# Side-chain swaps in a minibinder against a SnoaL-like protein

The target was a SnoaL-like domain-containing protein from Cyanobacteriota.

Target sequence: MLSSQSSKSVDDLGDFTIEGISEATILQYFQSLNAGDFDATAALFAEDGVMHPPFESEIVGRDAIATYLKQEAQDIKAYPRQGIAETLENGEIQFQVTGKAQTSWCGVNVLWQFILNQQKQILYIKIKLLASPQELLNLRR

Starting binder sequence: DEKEIIEAAFNYYLFETYMALNKWVRAVLESTGDEEIVEKAEKLRDEILQSLVDKFNKTLALFD

A model of the two together, with the target as the first chain:
């Protein structure tokens, strides 16, 4: 009876337009992370999916990933800006996304490297901080 | 420019220290479970981070 579904179009609260990236899994990763919905974030991973945060060992599995995010990501907001996608020979899709991560203490440049399976679940994510002192010194050449 | 490069390096280092200090606070919690000791560790972490931020900002002001 009610056809009120069109009203949702005026509320584009996603705010995450990532240039070069249209894959819903990638957008939902950042949206759920920034909303503090870490169970939703972990659910985007394959059952044995891997998260590799900066300065940490790899974290395997949805439960471990959700636990890590609840412990460590409360004070972090991600602001991805742009990225590229590449389909691998085995049908997996690799994404390279750049932008910033912000905490109450600092903001840093980040490269997020995703690999998705054919079901669009995250098999692997590496979160790499950019602009190490050594990299910055090399850029001055 | 020079200020941007130095600021990026400070933020990288500050983020690394933030992660290391959070890991240290978690180790304190796991070792004792004493809420007062954990609170002191959290205060010390915040003081160290604030001191680094203050020092970084003073240094960055030299490039204005």
């Amino acid at each position: 009876m009610l056809s009120s579904q069109s009203s949702k179009s005026v509320d584009d609260l996603g705010d995450f337009t990532i240039e070069g990236i249209s894959e819903a899994t990638i957008l939902q990763y950042f949206q759920s992370l920034n909303a503090g919905d870490f169970d939703a974030t972990a659910a985007l991973f394959a059952e044995d999916g891997v998260m590799h945060p900066p300065f940490e060992s790899e974290i395997v599995g949805r439960d471990a990933i959700a636990t890590y995010l609840k412990q460590e990501a409360q004070d972090i907001k991600a602001y991805p800006r742009q990225g590229i996608a590449e389909t691998l020979e085995n049908g997996e899709i690799q994404f390279q996304v750049t932008g910033k991560a912000q905490t109450s203490w600092c903001g840093v440049n980040v490269l997020w490297q995703f690999i998705l399976n054919q079901q669009k679940q995250i098999l692997y994510i590496k979160i790499k901080l950019l602009a190490s002192p050594q990299e910055l010194l090399n850029l001055r050449r | 420019d020079e200020k941007e490069i130095i600021e990026a390096a400070f933020n990288y280092y500050l983020f690394e220290t933030y992660m290391a200090l959070n890991k240290w606070v978690r180790a304190v919690l796991e070792s004792t479970g004493d809420e007062e000791i954990v609170e002191k560790a959290e205060k010390l972490r915040d003081e160290i981070l604030q001191s680094l931020v203050d020092k970084f900002n003073k240094t960055l002001a030299l490039f204005d």

All structures were predicted, and every statement about binding was inferred from them rather than measured.

## L49V

The first variant shortened L49, which lay in the binder's second helix against target W105, to valine. It was expected to be a weaker binder than the starting design, which remained the running best. The variant could not be placed reliably on the target, so its contacts were unknown. Valine branches closer to the backbone than leucine and may have fitted the tryptophan ring less well.

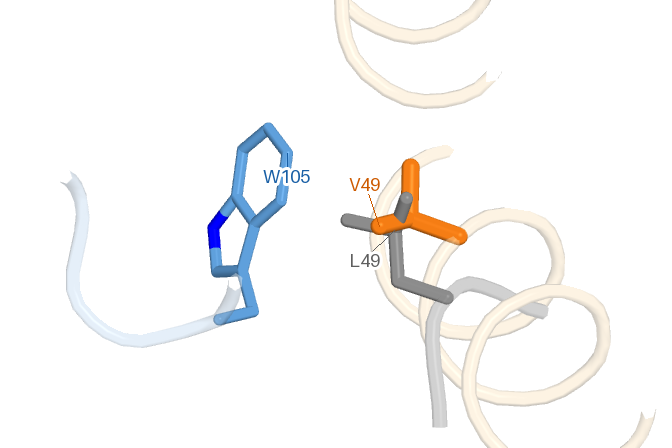
L49V beside target W105, with the old side chain in gray, the new one in orange and the target residue in blue. Throughout, dashed lines are the polar contacts of just the one model drawn; the text counts only contacts that most of the models share.

## F56K

Binder F56, in helix 2, had no consistent contact with the target and was swapped for lysine. The result was expected to be a stronger binder, and it became the running best. K56 made no lasting contact either, but binder Y18 now reached target I76, and binder M19 reached target P54. The effect was presumably indirect, perhaps because a charged side chain suited a position away from the interface better than an aromatic ring.

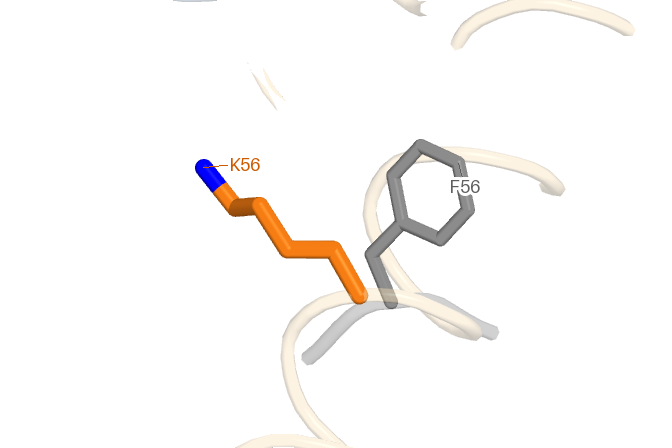
F56K, with no target residue near enough to be drawn.

## A8N/N11D

In helix 1, A8 grazed target N109, A131 and S132, while N11 rested against target C106 and G107 and hydrogen-bonded to the G107 backbone. With A8N/N11D, predicted binding stayed level with the running best, and the pair was not kept. N8 met target L136, whereas D11 lost the hydrogen bond and only brushed target C106, G107 and V108. A gain at one position may have offset a loss at the other.

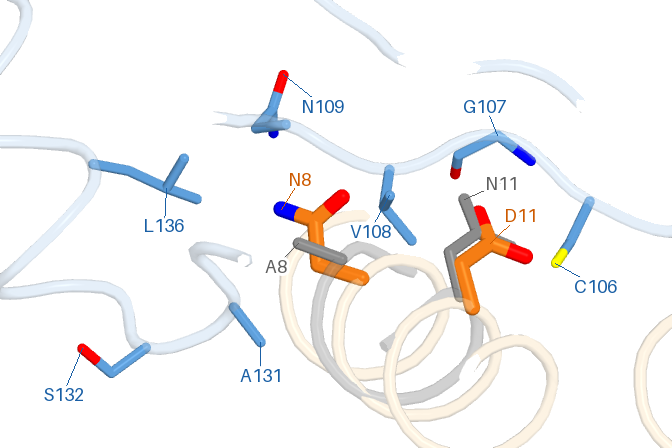
A8N/N11D with target C106, G107, V108, N109, A131, S132 and L136.

## E16F/M19W

Aromatic residues replaced E16, which touched target F55, and M19, which touched target P54 and F55, both from helix 1. This variant was expected to bind about as well as the running best and was set aside. Both new rings lay against target F55, and W19 also contacted and hydrogen-bonded to target E56. Binder Y18 traded its contact with target I76 for a hydrogen bond to target D75. The added bulk appeared to rearrange contacts without a net benefit.

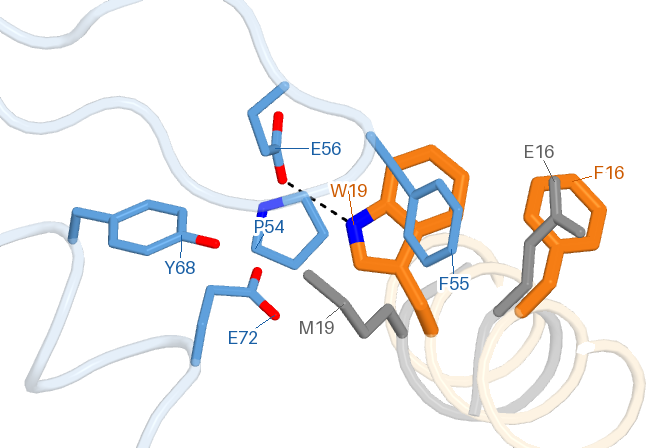
E16F/M19W with target P54, F55, E56, Y68 and E72.

## F15I/E30H

This variant changed two helix 1 residues: F15, which sat among target I76, T103, C106, V108 and L129, and E30, which had no regular partner. A weaker binder was expected, so the running best stood. I15 retained only target C106, V108 and L129, and H30 stayed unengaged. Binder Y18 lost target I76 and T103, although binder N22 gained a hydrogen bond to target E72. Isoleucine probably filled this largely nonpolar patch less completely than phenylalanine, but the swaps were not tested separately.

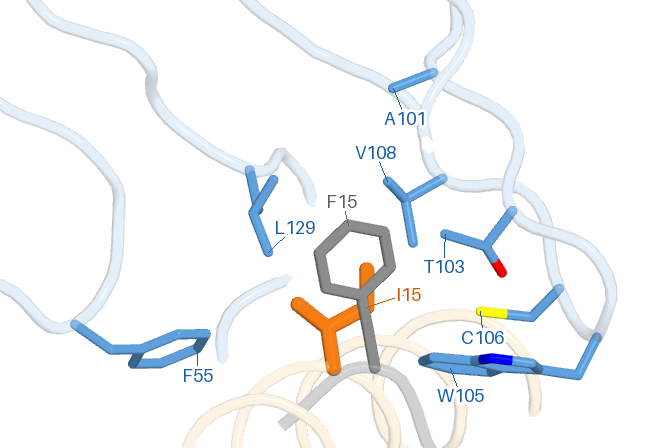
F15I among target residues including T103, C106, V108 and L129.

## Y18Q

Glutamine replaced Y18, a helix 1 residue lying against target I76, T103 and W105. The variant was expected to be a stronger binder, and Y18Q joined F56K in the running best. Q18 stayed against target T103 and W105 and formed hydrogen bonds to target D75 and T103. Binder F15 picked up target F55, while binder M19 lost target P54 and F55. A flexible amide, able to donate and accept hydrogen bonds, likely matched this polar spot better than a bulky ring.

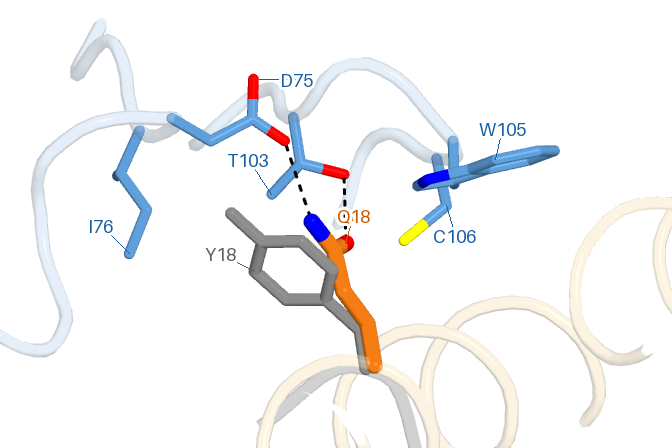
Y18Q with target D75, I76, T103, W105 and C106.

## L49I

Binder L49, still resting on target W105, was swapped for its isomer isoleucine. This was expected to give a much weaker binder, and leucine was retained. I49 still touched the tryptophan, and contact with target F55 passed from binder F15 to binder M19. These small shifts did not explain the size of the loss. As with valine, branching next to the backbone may have disturbed the helix or its fit against the ring.

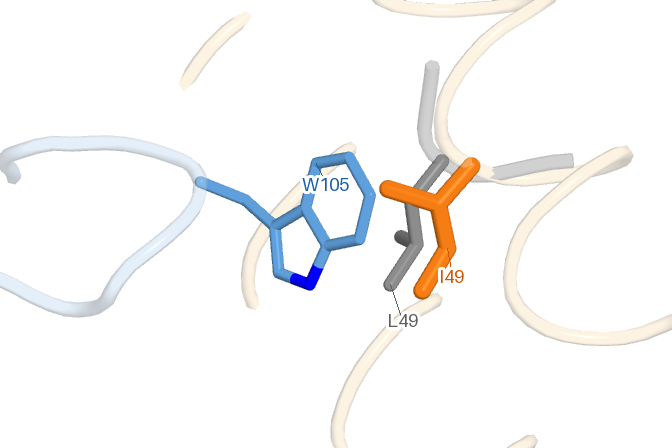
L49I beside target W105.

## I5E/L14I

Two helix 1 residues changed together: I5, which contacted target L136, and L14, which contacted target C106. The I5E/L14I variant was expected to be a stronger binder, and both swaps were carried forward. E5 only skimmed target P133, I14 kept the contact with target C106, and binder M19 regained target F55. Glutamate may have suited the start of the helix, or isoleucine may have fitted the cysteine better, but neither swap could be credited alone.

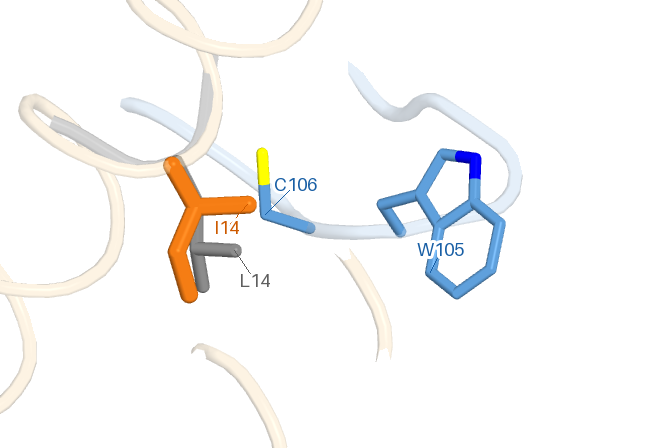
L14I with target W105 and C106.

## N11V

Valine replaced binder N11, which lay against target C106 and G107 and hydrogen-bonded to the G107 backbone. The variant was expected to be a weaker binder than the running best and was dropped. V11 touched target C106 and V108, but its side chain could form no hydrogen bond. Since A8N/N11D had lost the same bond without a net cost, the problem may have been a nonpolar, branched residue beside the strand backbone, rather than the missing bond alone.

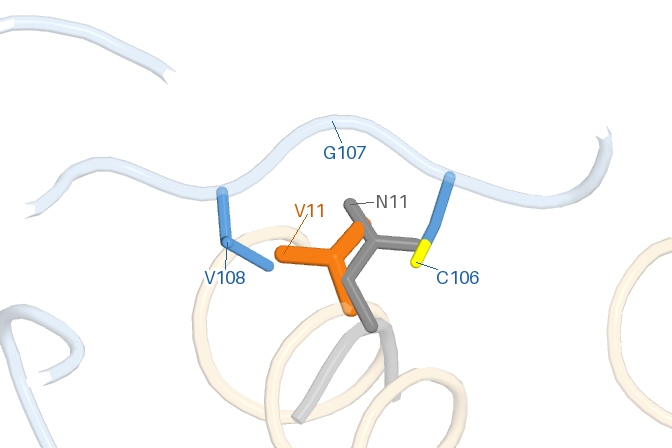
N11V with target C106, G107 and V108.

## Q50I

Q50, another helix 2 residue in contact with target W105, became isoleucine. The prediction was for a weaker binder, and glutamine stayed. I50 still met the tryptophan, so the contacts offered no clear explanation. A flexible, polar side chain may have suited this position better than a rigid, nonpolar one.

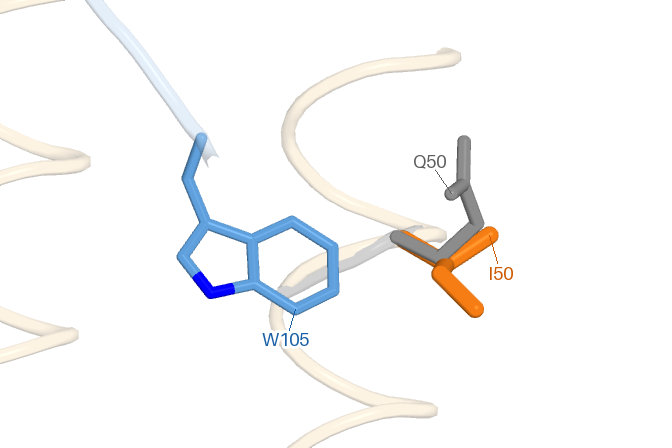
Q50I beside target W105.

## D46M

Binder D46 also leaned on target W105 from helix 2 and was swapped for methionine. Expected binding was essentially unchanged, and the swap was not adopted. M46 kept the tryptophan contact, and binder Y12 gained one with target L130. The negative charge at binder position 46 therefore seemed dispensable.

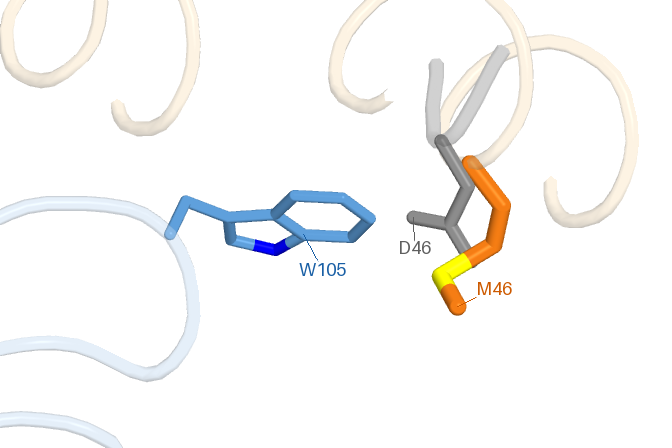
D46M beside target W105.

## E5L

Near the start of helix 1, E5 made only glancing contact with target P133. With leucine in its place, the variant was expected to be neither a stronger nor a weaker binder, and the running best kept E5. L5 settled against target S132, but a nonpolar contact at this edge of the interface apparently added little.

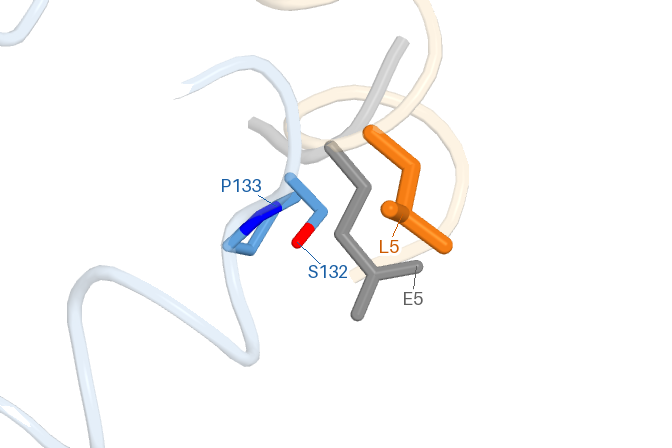
E5L with target S132 and P133.

## E5F

The same binder glutamate, at the fringe of target P133, was next swapped for phenylalanine. Predicted binding again matched the running best, which was retained. F5 found no consistent partner on the target. The similar results for glutamate, leucine and phenylalanine suggested that this position contributed little.

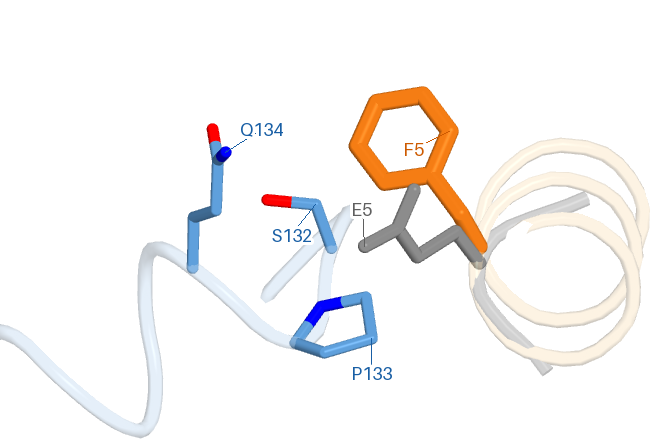
E5F with target S132, P133 and Q134.

## L49A

Alanine reduced binder L49, a partner of target W105, to a methyl side chain. A far weaker binder was expected, and the swap was discarded. A49 still touched the tryptophan, which gained a contact with binder V53 and lost the one with binder Q50. Helix 2 may have shifted against the ring to make up for the missing volume. Together with the valine and isoleucine variants, this suggested that both the size and the shape of leucine mattered.

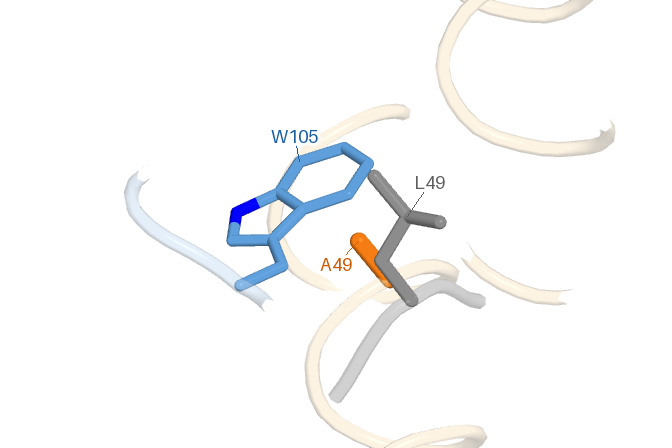
L49A beside target W105.

## Y12F/D46I

This variant removed the hydroxyl from Y12, which touched target F55 and A131 from helix 1, and put isoleucine in place of binder D46 beside target W105. It was expected to bind much like the running best, and neither swap was kept. F12 held both of tyrosine's contacts and added target L129. I46 remained on the tryptophan, and binder M19 lost target F55. Unless the two swaps offset each other, the hydroxyl was probably unnecessary.

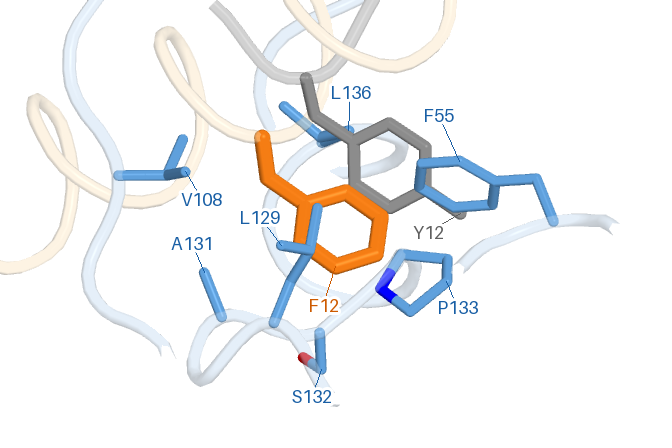
Y12F among target residues including F55, L129 and A131.

## D46H

Histidine was then placed at binder position 46, where aspartate contacted target W105. No appreciable change in binding was predicted, so D46 remained. H46 lay against the same ring, while binder M19 lost its contact with target F55. With aspartate, methionine, histidine and, in a paired variant, isoleucine faring alike, this contact seemed largely indifferent to side-chain chemistry.

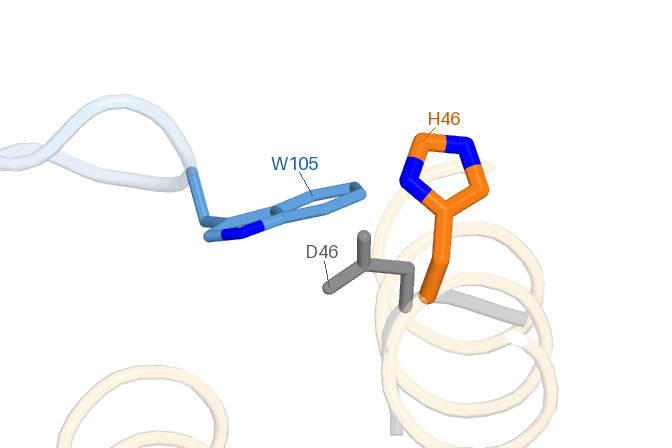
D46H beside target W105.

## R26L/Q50W

In helix 1, R26 lay against target Q71, hydrogen-bonded to its backbone and formed a salt bridge with target E72. In helix 2, Q50 touched target W105. The R26L/Q50W variant was expected to be a much weaker binder and was not carried forward. No dependable binding arrangement emerged, so new contacts could not be assigned. Leucine could not supply arginine's polar interactions, and the new tryptophan may have crowded target W105, but the share of each swap was unresolved.

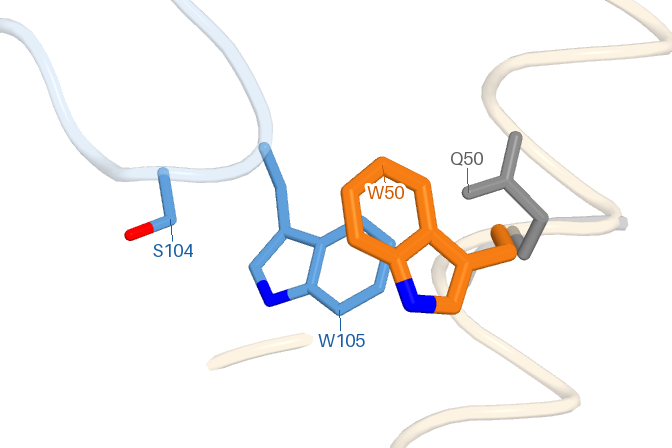
Q50W near target S104 and W105, with the variant superimposed on the earlier design's pose.

## N11T/Y12Q

Threonine replaced binder N11, which contacted target C106 and G107 and bonded to the latter's backbone, and glutamine replaced binder Y12, which touched target F55 and A131. Compared with the running best, this was expected to be a far weaker binder, and both swaps were dropped. T11 preserved the hydrogen bond but not the surrounding packing, and Q12 contacted only target L129. Loss of the aromatic ring, looser packing at binder position 11, or both could have been responsible.

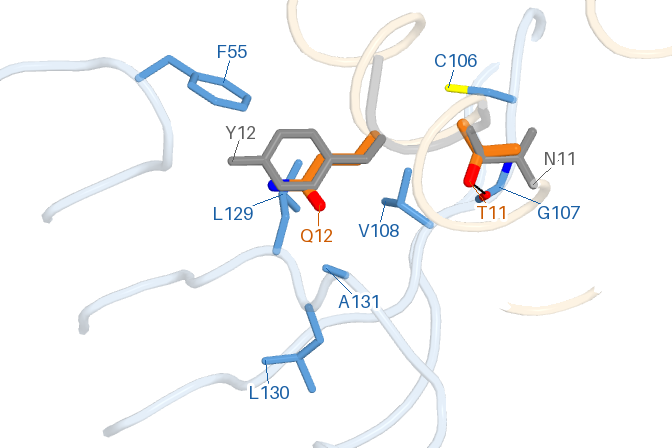
N11T/Y12Q with target residues including F55, C106, G107, L129 and A131.

## I5E/L14I/Y18Q/F56K

The best design overall carried I5E/L14I/Y18Q/F56K. It was expected to be a much stronger binder than the starting design, and its interface was predicted with confidence.

Final binder sequence: DEKEEIEAAFNYYIFETQMALNKWVRAVLESTGDEEIVEKAEKLRDEILQSLVDKKNKTLALFD

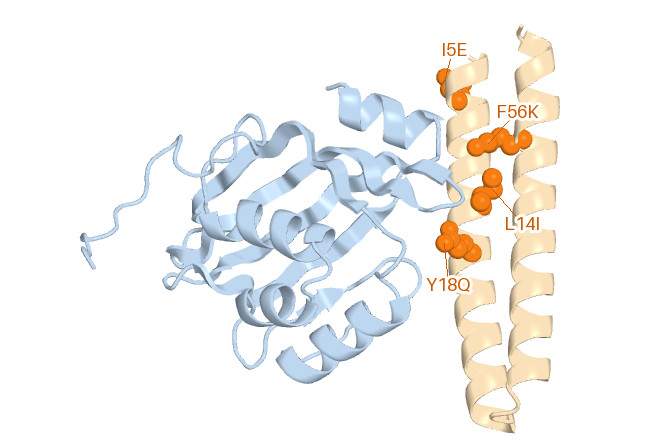
The whole final complex, with the target in pale blue, the binder in pale orange and the side chains that differ from the start as orange spheres.

The predictions favored a first helix that combined nonpolar packing with well-placed polar groups. They supported aromatic rings at binder position 15, against target T103, C106, V108 and L129, and at binder position 12, against target F55 and A131, although both preferences rested on paired swaps. Glutamine was preferred to tyrosine at binder position 18, where it bonded to target D75 and T103, and asparagine to valine at binder position 11, beside the target G107 backbone. Binder I14 covered target C106, and binder E16 and M19 lay against target F55, where a pair of aromatic replacements brought no predicted gain. Binder K23 and R26 supplied positive charges opposite target E56 and E72, respectively, though K23 was never varied and R26 never alone.

On the second helix, the predictions favored leucine at position 49 against target W105 and disfavored valine, isoleucine and alanine there. Glutamine was preferred to isoleucine at binder position 50, and the variant combining tryptophan there with the loss of R26 was strongly disfavored. Binder positions 5 and 46 tolerated varied side chains, while position 56, away from the interface, was better served by lysine than by phenylalanine.